Researcher: The target is a helix-turn-helix DNA binding domain protein from Puppervirus, possibly just one domain of it, and the starting design is a helical minibinder of 81 residues.

Target: MTPPRARTTDPETSHFAAPDNPTRLAQRLALLRAYRGSSRPLCDADAAARAGLTSEDGAWKRCSDLRAEGLVEFVLDSHGHALKVGGPRGRLVRISRITAAGRAYLRGR

Starting design: SEELSEEDRENRRRHRAKFKLVKELIEIKKSGDKAKKKEFKAKVKALAKEAKKEGVDGSEVKEDLKFGVDNPEEMKKLAAQ

Here is the predicted structure of the unmutated complex.
Amino acid sequence: MTPPRARTTDPETSHFAAPDNPTRLAQRLALLRAYRGSSRPLCDADAAARAGLTSEDGAWKRCSDLRAEGLVEFVLDSHGHALKVGGPRGRLVRISRITAAGRAYLRGR
Amino acid sequence: SEELSEEDRENRRRHRAKFKLVKELIEIKKSGDKAKKKEFKAKVKALAKEAKKEGVDGSEVKEDLKFGVDNPEEMKKLAAQ
């Protein structure tokens, strides 16, 4: 196994960033644990905050990836539309919860 | 059935405890019992203070309860995990 290079934030490599490096894996796991551990569905900003991630970490992209993979899902209202709640900045935001697949993914880790 | 980690068991306990508080609040609102409402508010304040001691935003307890009262089925789903 080849150890990771010293920094993936090297300017020469920023345009070629690999999507599944060890740092991004750790971020994905932290986000999944944040969704699992919460007593309510979370918007992405709240999930990122609980996972210790900032916008510079690409947290919203990571949350979007988790939804695309079926590990978290938007909560829907009775009409099948995204349920929105007041967010940290006072705007209405969509909220997500962990799926059974997301919980199974964490158990495999 | 699947094996649960210690973290999974702790999360389940927290979710169940929070849902129990939501059910209690719903019943207090239905009854209109002012003495129970005052007692419940004191309980929530104590929980928020404990959360602040651990570095958690003290508003999380109130936000969880507000969400649960407005969306009890969603919180029930989390408690059933």

What is the site like?

Modeller: It is rich in arginine. Target helices supply Arg33, Arg36, Gly37, Arg50, Arg103 and Arg107, a strand supplies Arg97, and a loop runs through Ser38, Ser39, Arg40 and Pro41. All structures and effects here are computed, with each outcome resting on a model's assessment of the interface and none on measurement. Each mutant is compared with the parent, the best design so far. That is initially the starting design, which the model cannot place on the target with confidence.

Researcher: What comes of E7R in the binder's helix 1, with E74R, K77H and L78Y in helix 4?

Modeller: The mutant ranks lower. Neither it nor the parent docks reliably, so contacts cannot say why, though trading glutamates for arginines seems a poor match for a positively charged site.

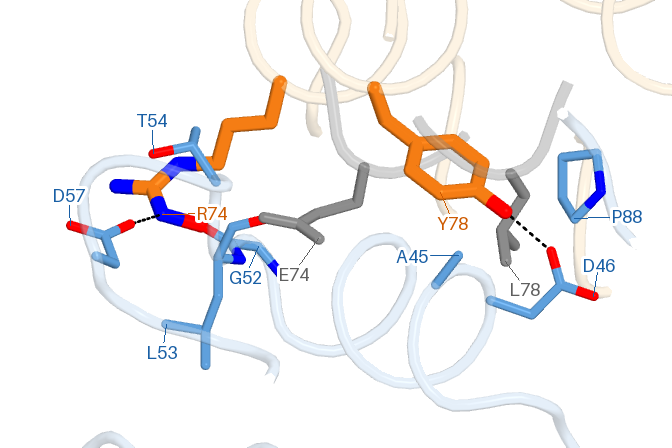
E74R and L78Y near target Asp46, Leu53 and Asp57, with old side chains in gray, new ones in orange and target residues in blue. Each close-up shows one of several predicted models, with close polar atoms joined by dashes; the discussion ignores those that don't recur across predictions.

Researcher: And H15S and K18L in helix 1, with N71L in a loop?

Modeller: The predicted effect is negative. Two polar side chains become leucines and a histidine shrinks to serine, but the placement stays too uncertain to interpret.

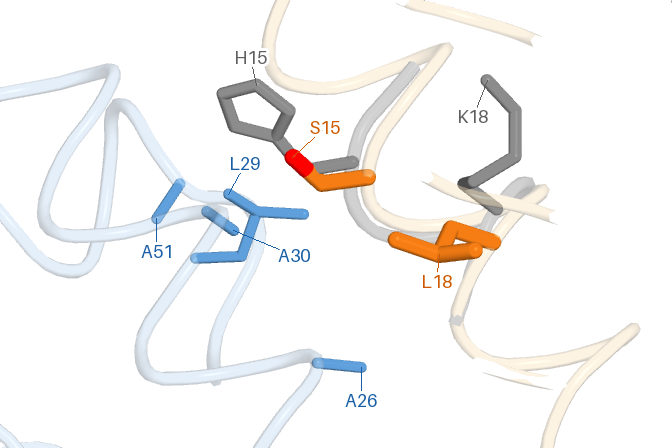
H15S and K18L near target Ala26, Leu29, Ala30 and Ala51.

Researcher: What about E63N in helix 3, with M75Q and K77R in helix 4?

Modeller: The calculation disfavors them. The binder gives up an acid and a hydrophobic side chain, and still has no dependable position on the target.

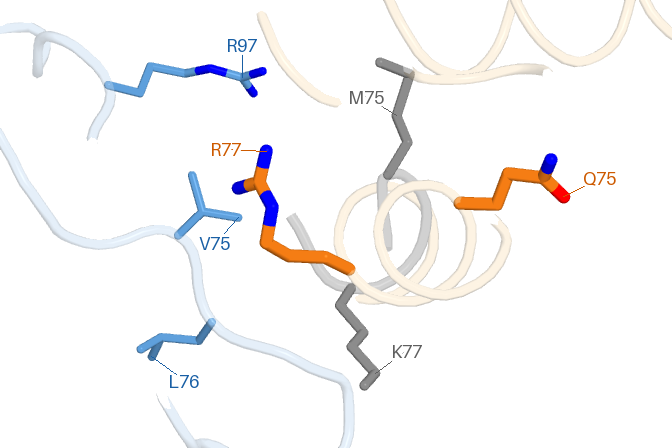
K77R and M75Q near target Val75, Leu76 and Arg97.

Researcher: Suppose helix 1 takes R14M, H15Y and K18I, and helix 3 takes F67W.

Modeller: That mutant is predicted to bind more weakly. Helix 1 becomes more hydrophobic and position 67 gains a larger ring, but without a credible complex the four effects cannot be separated.

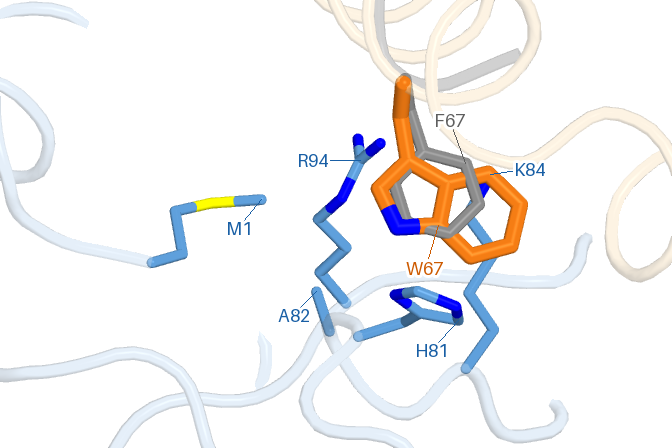
F67W near target Met1, His81, Ala82, Lys84 and Arg94.

Researcher: What does A51L do alone, in helix 2?

Modeller: It ranks lower. With the bulkier side chain the binder's placement remains unresolved, so there is no structural explanation.

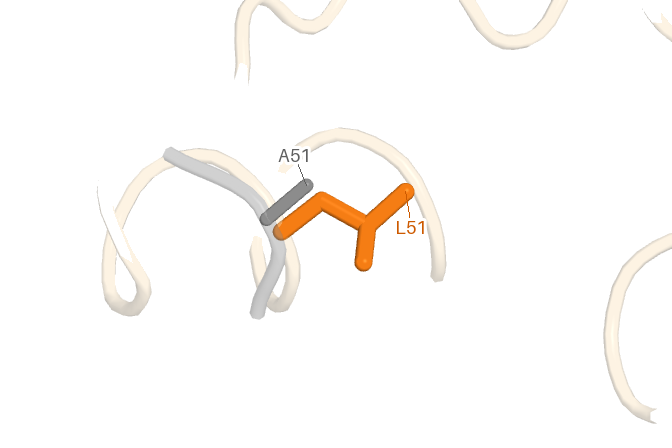
A51L in the binder, with no target residue close enough to draw.

Researcher: How about A42K in helix 2, with L65I and F67W in helix 3?

Modeller: The modelled interface improves greatly, and this becomes the parent. The binder now settles into a definite position, with Trp67 resting against the target's Ser39, Arg40 and Pro41. A broad indole ring suits proline and the long side chain of arginine, so it plausibly anchors the complex. Lys42 and Ile65 make no lasting contact with the target, but may matter indirectly. F67W cannot take sole credit, and it also appeared in the losing mutant that changed binder positions 14, 15 and 18.

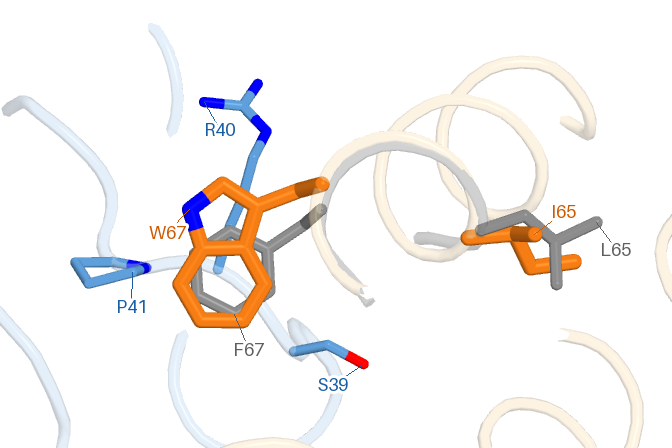
F67W and L65I with target Ser39, Arg40 and Pro41.

Researcher: From that parent, what follows from E60L, E63V and D64F in helix 3, plus L78T in helix 4?

Modeller: Predicted binding is far weaker, and the defined docking disappears. In the parent, all three acids form salt bridges with the target's Arg50, and Glu63 also pairs with Arg40. Asp64 lies against target Ser38 and Ser39 and hydrogen-bonds to the Ser39 backbone, while Leu78 leans on that same serine. Hydrophobic side chains cannot replace the charge pairs, which probably explains much of the loss.

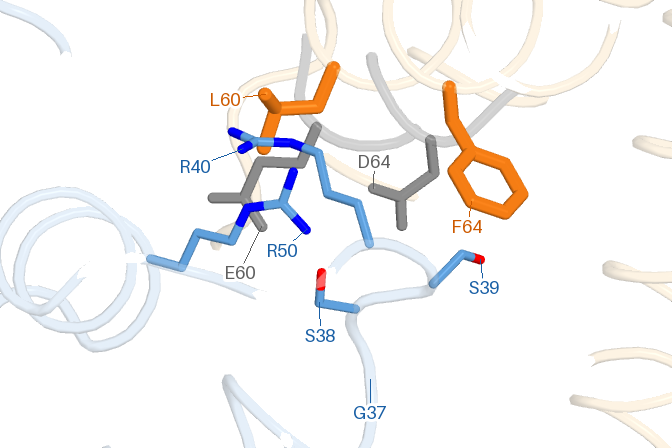
D64F and E60L with target Ser38, Ser39, Arg40 and Arg50.

Researcher: What if L78N is the only mutation?

Modeller: It is strongly disfavored by the calculation. Leucine's packing against target Ser39 gives way to a hydrogen bond from asparagine to that residue's backbone. The binder's His15 also shifts from target Gly37 to Ser39, and its Asp64 gains a salt bridge with Arg40. These look like reasonable contacts and do not explain so large a drop.

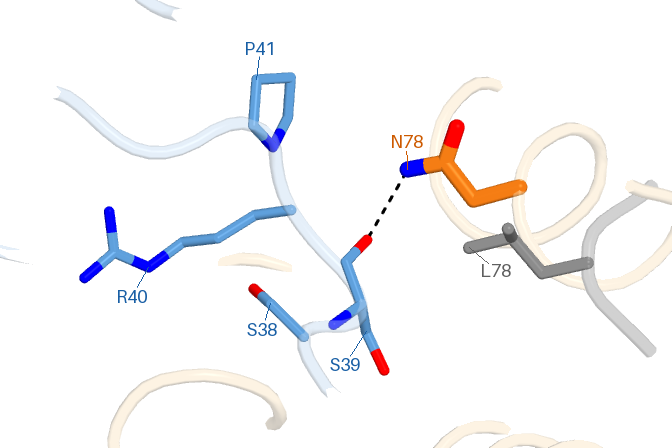
L78N with target Ser38, Ser39, Arg40 and Pro41.

Researcher: And M75Y, one turn earlier in helix 4?

Modeller: The modelled interface deteriorates sharply. Met75 nestles against the target's Ser39, whereas with tyrosine the model finds no convincing arrangement. A flexible methionine may fit beside this loop where a rigid ring cannot.

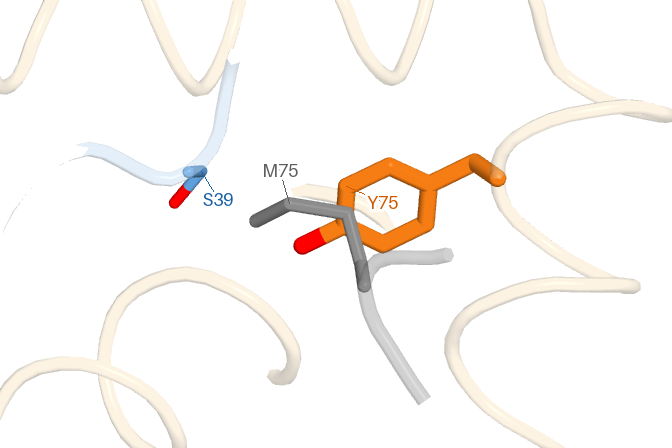
M75Y with target Ser39.

Researcher: How does the combination of A51L, S59K in helix 3 and L78N fare?

Modeller: It ranks below the parent, though by less than L78N alone. Asn78 again trades packing for a hydrogen bond to the backbone of target Ser39, while positions 51 and 59 have no steady partner before or after. The binder's His15 picks up target Ser38 and Ser39, and its Asn11 loses touch with Arg36.

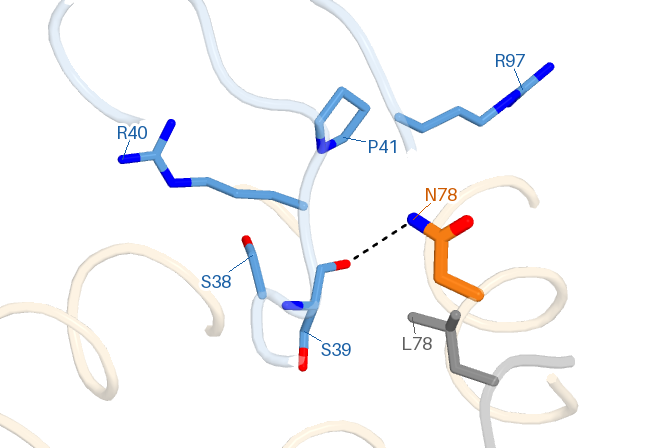
L78N with target Ser38, Ser39, Arg40, Pro41 and Arg97.

Researcher: What about E54D in helix 2?

Modeller: The predicted effect is strongly negative, although neither acid engages the target. Elsewhere, the binder's Leu78 comes away from target Ser39, His15 moves onto it, and Asp64 pairs with Arg40. Aspartate is less suited to helices than glutamate, so the binder's shape may be disturbed, but that is conjecture.

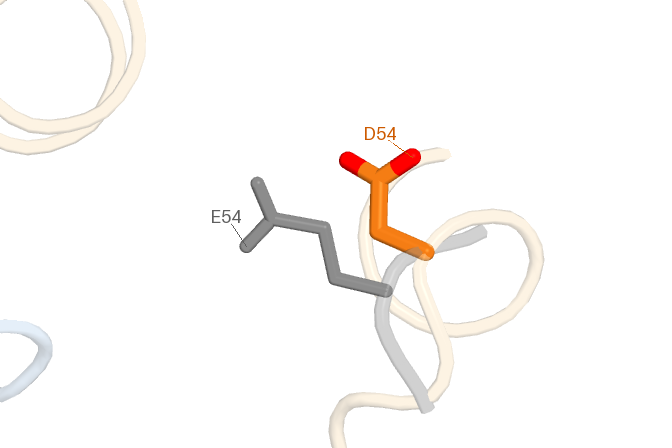
E54D in the binder, with no target residue close enough to draw.

Researcher: Take K18L, W67K and L78Y, across helices 1, 3 and 4.

Modeller: The mutant ranks much lower and no longer docks with any certainty. The parent's Lys18 hydrogen-bonds to the target's Gly37 backbone and to Ser39, which leucine's side chain cannot do. W67K replaces the ring on target Arg40 and Pro41 with a positive charge, and L78Y puts more bulk beside Ser39. Any of these could contribute.

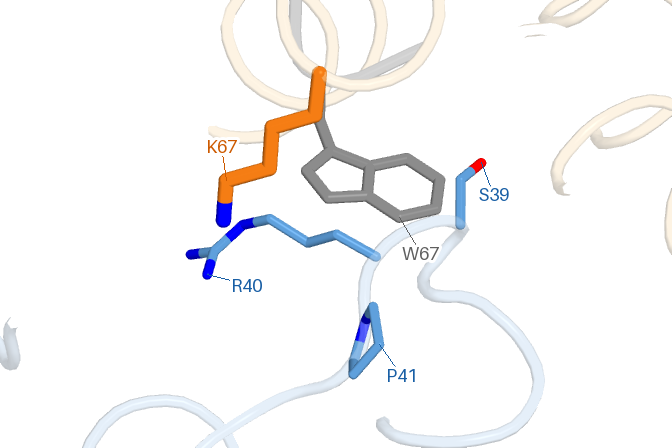
W67K with target Ser39, Arg40 and Pro41.

Researcher: What happens with H15L, E63N and M75Y?

Modeller: This mutant is predicted to bind much more weakly, with no reliable placement. Leucine cannot reproduce His15's hydrogen bond to the backbone of target Arg36, and asparagine lacks the charge that pairs Glu63 with target Arg40 and Arg50. M75Y is very costly by itself, however, so the other two mutations cannot be judged from this.

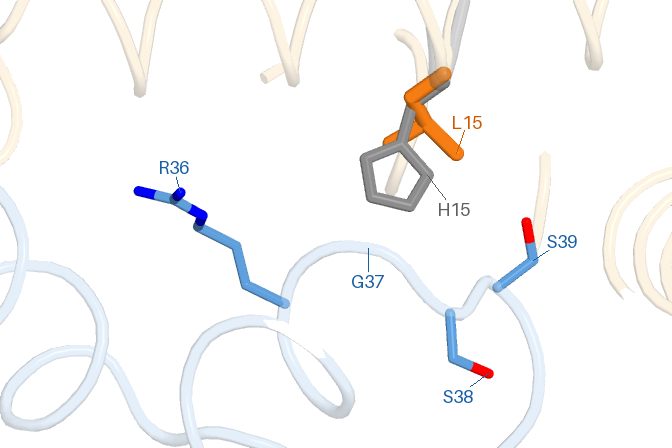
H15L with target Arg36, Gly37, Ser38 and Ser39.

Researcher: And L4M, near the binder's N terminus, with D64E, W67D and M75I?

Modeller: The calculation disfavors them heavily, and the complex becomes uncertain. Leu4 only grazes target Arg107 in the parent, but the other three residues surround Ser39. D64E keeps the charge while lengthening the side chain, M75I adds branching, and W67D removes the ring. A disrupted fit around the target loop seems likely, with no single cause isolated.

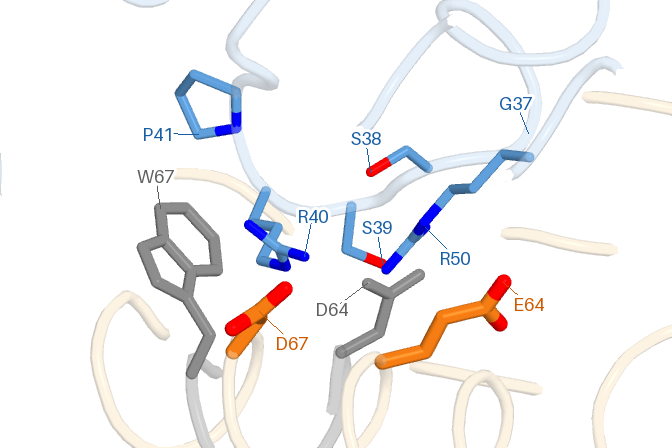
D64E and W67D with target Ser39, Arg40, Pro41 and Arg50.

Researcher: What does D57E do, in the binder loop before helix 3?

Modeller: It ranks higher and becomes the new parent. The charge is unchanged and neither residue holds a contact with the target, so the interface offers no direct explanation. The longer side chain might influence how helix 3 begins.

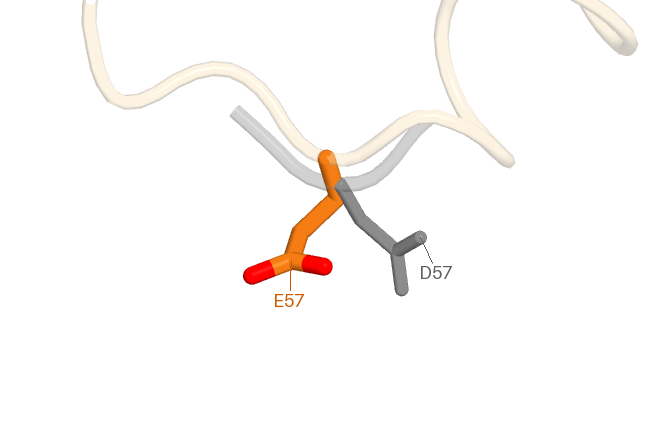
D57E in the binder, with no target residue close enough to draw.

Researcher: On that background, what about H15S, K18N and W67E?

Modeller: The predicted effect is large and negative, leaving no trustworthy docking. Serine and asparagine can hydrogen-bond, but may be too short to reach target Arg36, Gly37 and Ser39 as His15 and Lys18 do. Glutamate complements target Arg40 in charge, yet lacks tryptophan's flat surface. Every replacement of Trp67 so far accompanies a large loss, though always alongside other mutations.

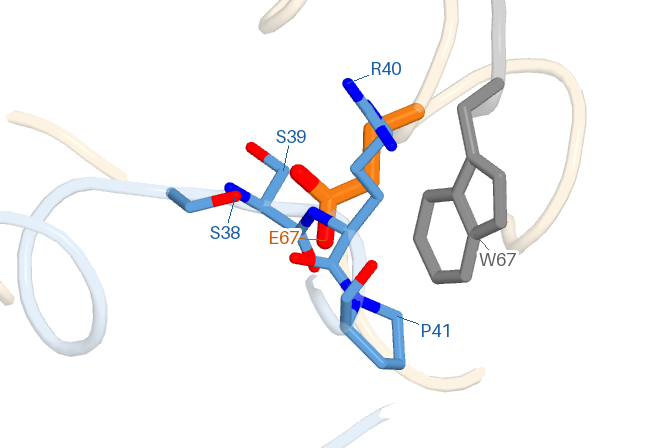
W67E with target Ser38, Ser39, Arg40 and Pro41.

Researcher: How do E7D and N11D in helix 1 work out, with E60D and L78M?

Modeller: The modelled interface deteriorates. Glu7 forms salt bridges with target Arg33 and Arg36, and the shorter Asp7 keeps neither. The binder's Asp8 loses its bridge to Arg36 too, and Met78 only brushes target Ser38 and Ser39. In return, Asp11 stays against Arg36 and pairs with target Arg103, while Asp60 forms a salt bridge with Arg50, where Glu60 packs. The gains apparently fall short, suggesting that an acid's reach matters as well as its charge.

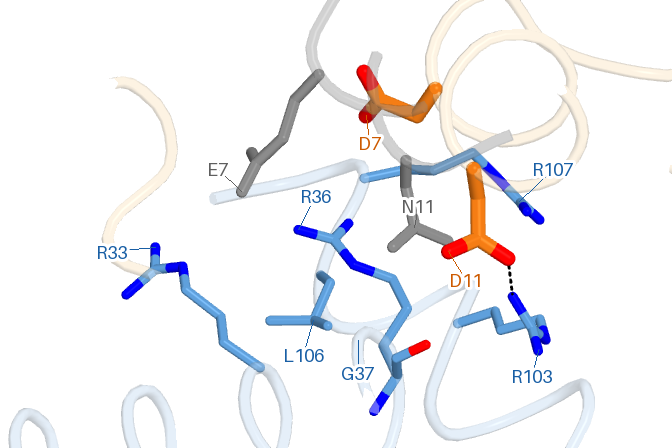
N11D and E7D with target Arg33, Arg36, Arg103 and Arg107.

Researcher: What does A51L do alone in the current parent?

Modeller: Predicted binding is weaker. Position 51 stays out of contact, so the effect is presumably indirect. The binder's Asn11 leaves target Arg36, and Asp64 loses its packing on Ser38 and a hydrogen bond to Ser39 while gaining a bridge to Arg40. His15 again moves onto target Ser39.

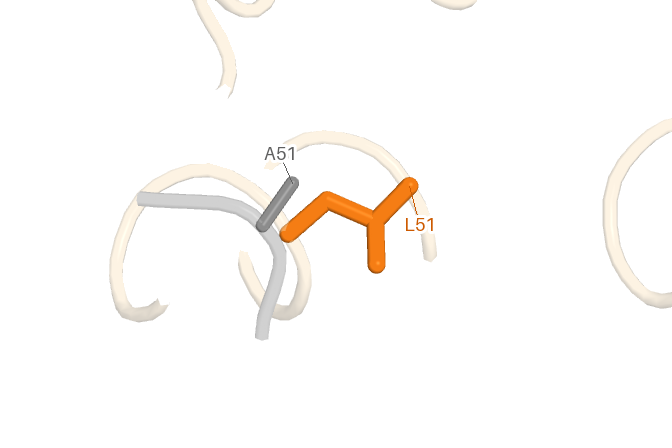
A51L in the binder, with no target residue close enough to draw.

Researcher: And S5A in helix 1, together with A51L, S59K and L78N?

Modeller: This mutant is favored by the calculation and replaces the parent. Of the four, only Asn78 touches the target, again exchanging leucine's packing for a hydrogen bond to the Ser39 backbone. The binder's Glu7 gains packing on target Arg33 and Gln81 on Arg103, while Asp8 loses its bridge to Arg36 and Asp64 its packing on Ser38. Three of these mutations lost as a group before, and only S5A and the inherited D57E distinguish that mutant from this one. Their effect evidently depends on context, in a way the contacts do not explain.

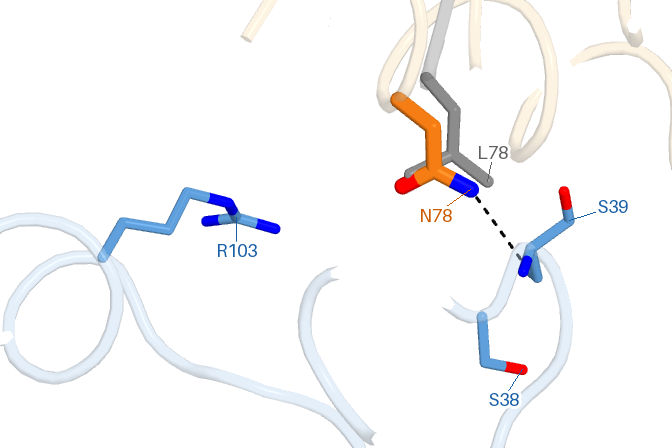
L78N with target Ser38, Ser39 and Arg103.

Researcher: Which design is best overall?

Modeller: That last mutant, carrying S5A, A42K, A51L, D57E, S59K, L65I, F67W and L78N. It ranks far above the start and has a confidently predicted interface, though whether it really binds is unknown.

Final design: SEELAEEDRENRRRHRAKFKLVKELIEIKKSGDKAKKKEFKKKVKALAKELKKEGVEGKEVKEDIKWGVDNPEEMKKNAAQ

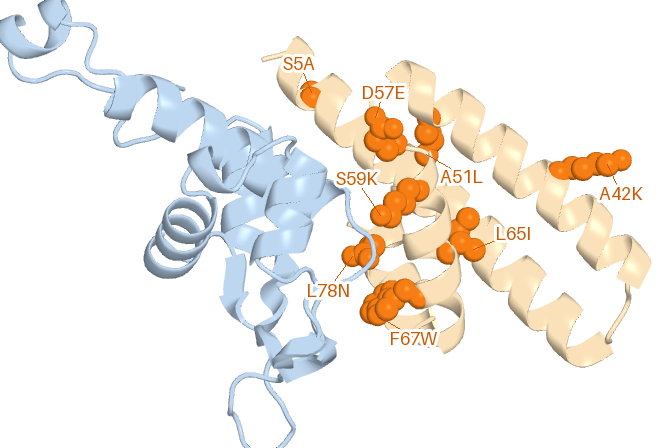
The whole final complex, with the target in pale blue, the binder in pale orange and side chains that differ from the start as orange spheres.

Researcher: So what does this target want from a binder?

Modeller: The predictions favor surrounding the target's Ser39 loop. The binder offers a broad ring, Trp67, to Ser39, Arg40 and Pro41, and a flexible Met75 to Ser39. His15, Lys18 and Asp64 hydrogen-bond to the target backbone at Arg36, Gly37 and Ser39, respectively. Position 78 can pack with leucine or hydrogen-bond with asparagine, the latter favored only in the final combination.

Around that core, the predictions favor acids that reach the target's arginines: Glu7 for Arg33 and Arg36, Glu63 for Arg40 and Arg50, Asp64 and Glu60 for Arg50, and Glu74 for Arg97. At the edge, the binder's Leu4 and Asp8 rest on target Arg107, Asn11 on Arg36, and Gln81 on Arg103.

They disfavor tyrosine at binder position 75 and aspartate at 54. On the weaker evidence of combined mutations, they also argue against stripping the helix 3 acids, shortening Glu7, replacing His15 or Lys18, and putting a charged residue in place of Trp67.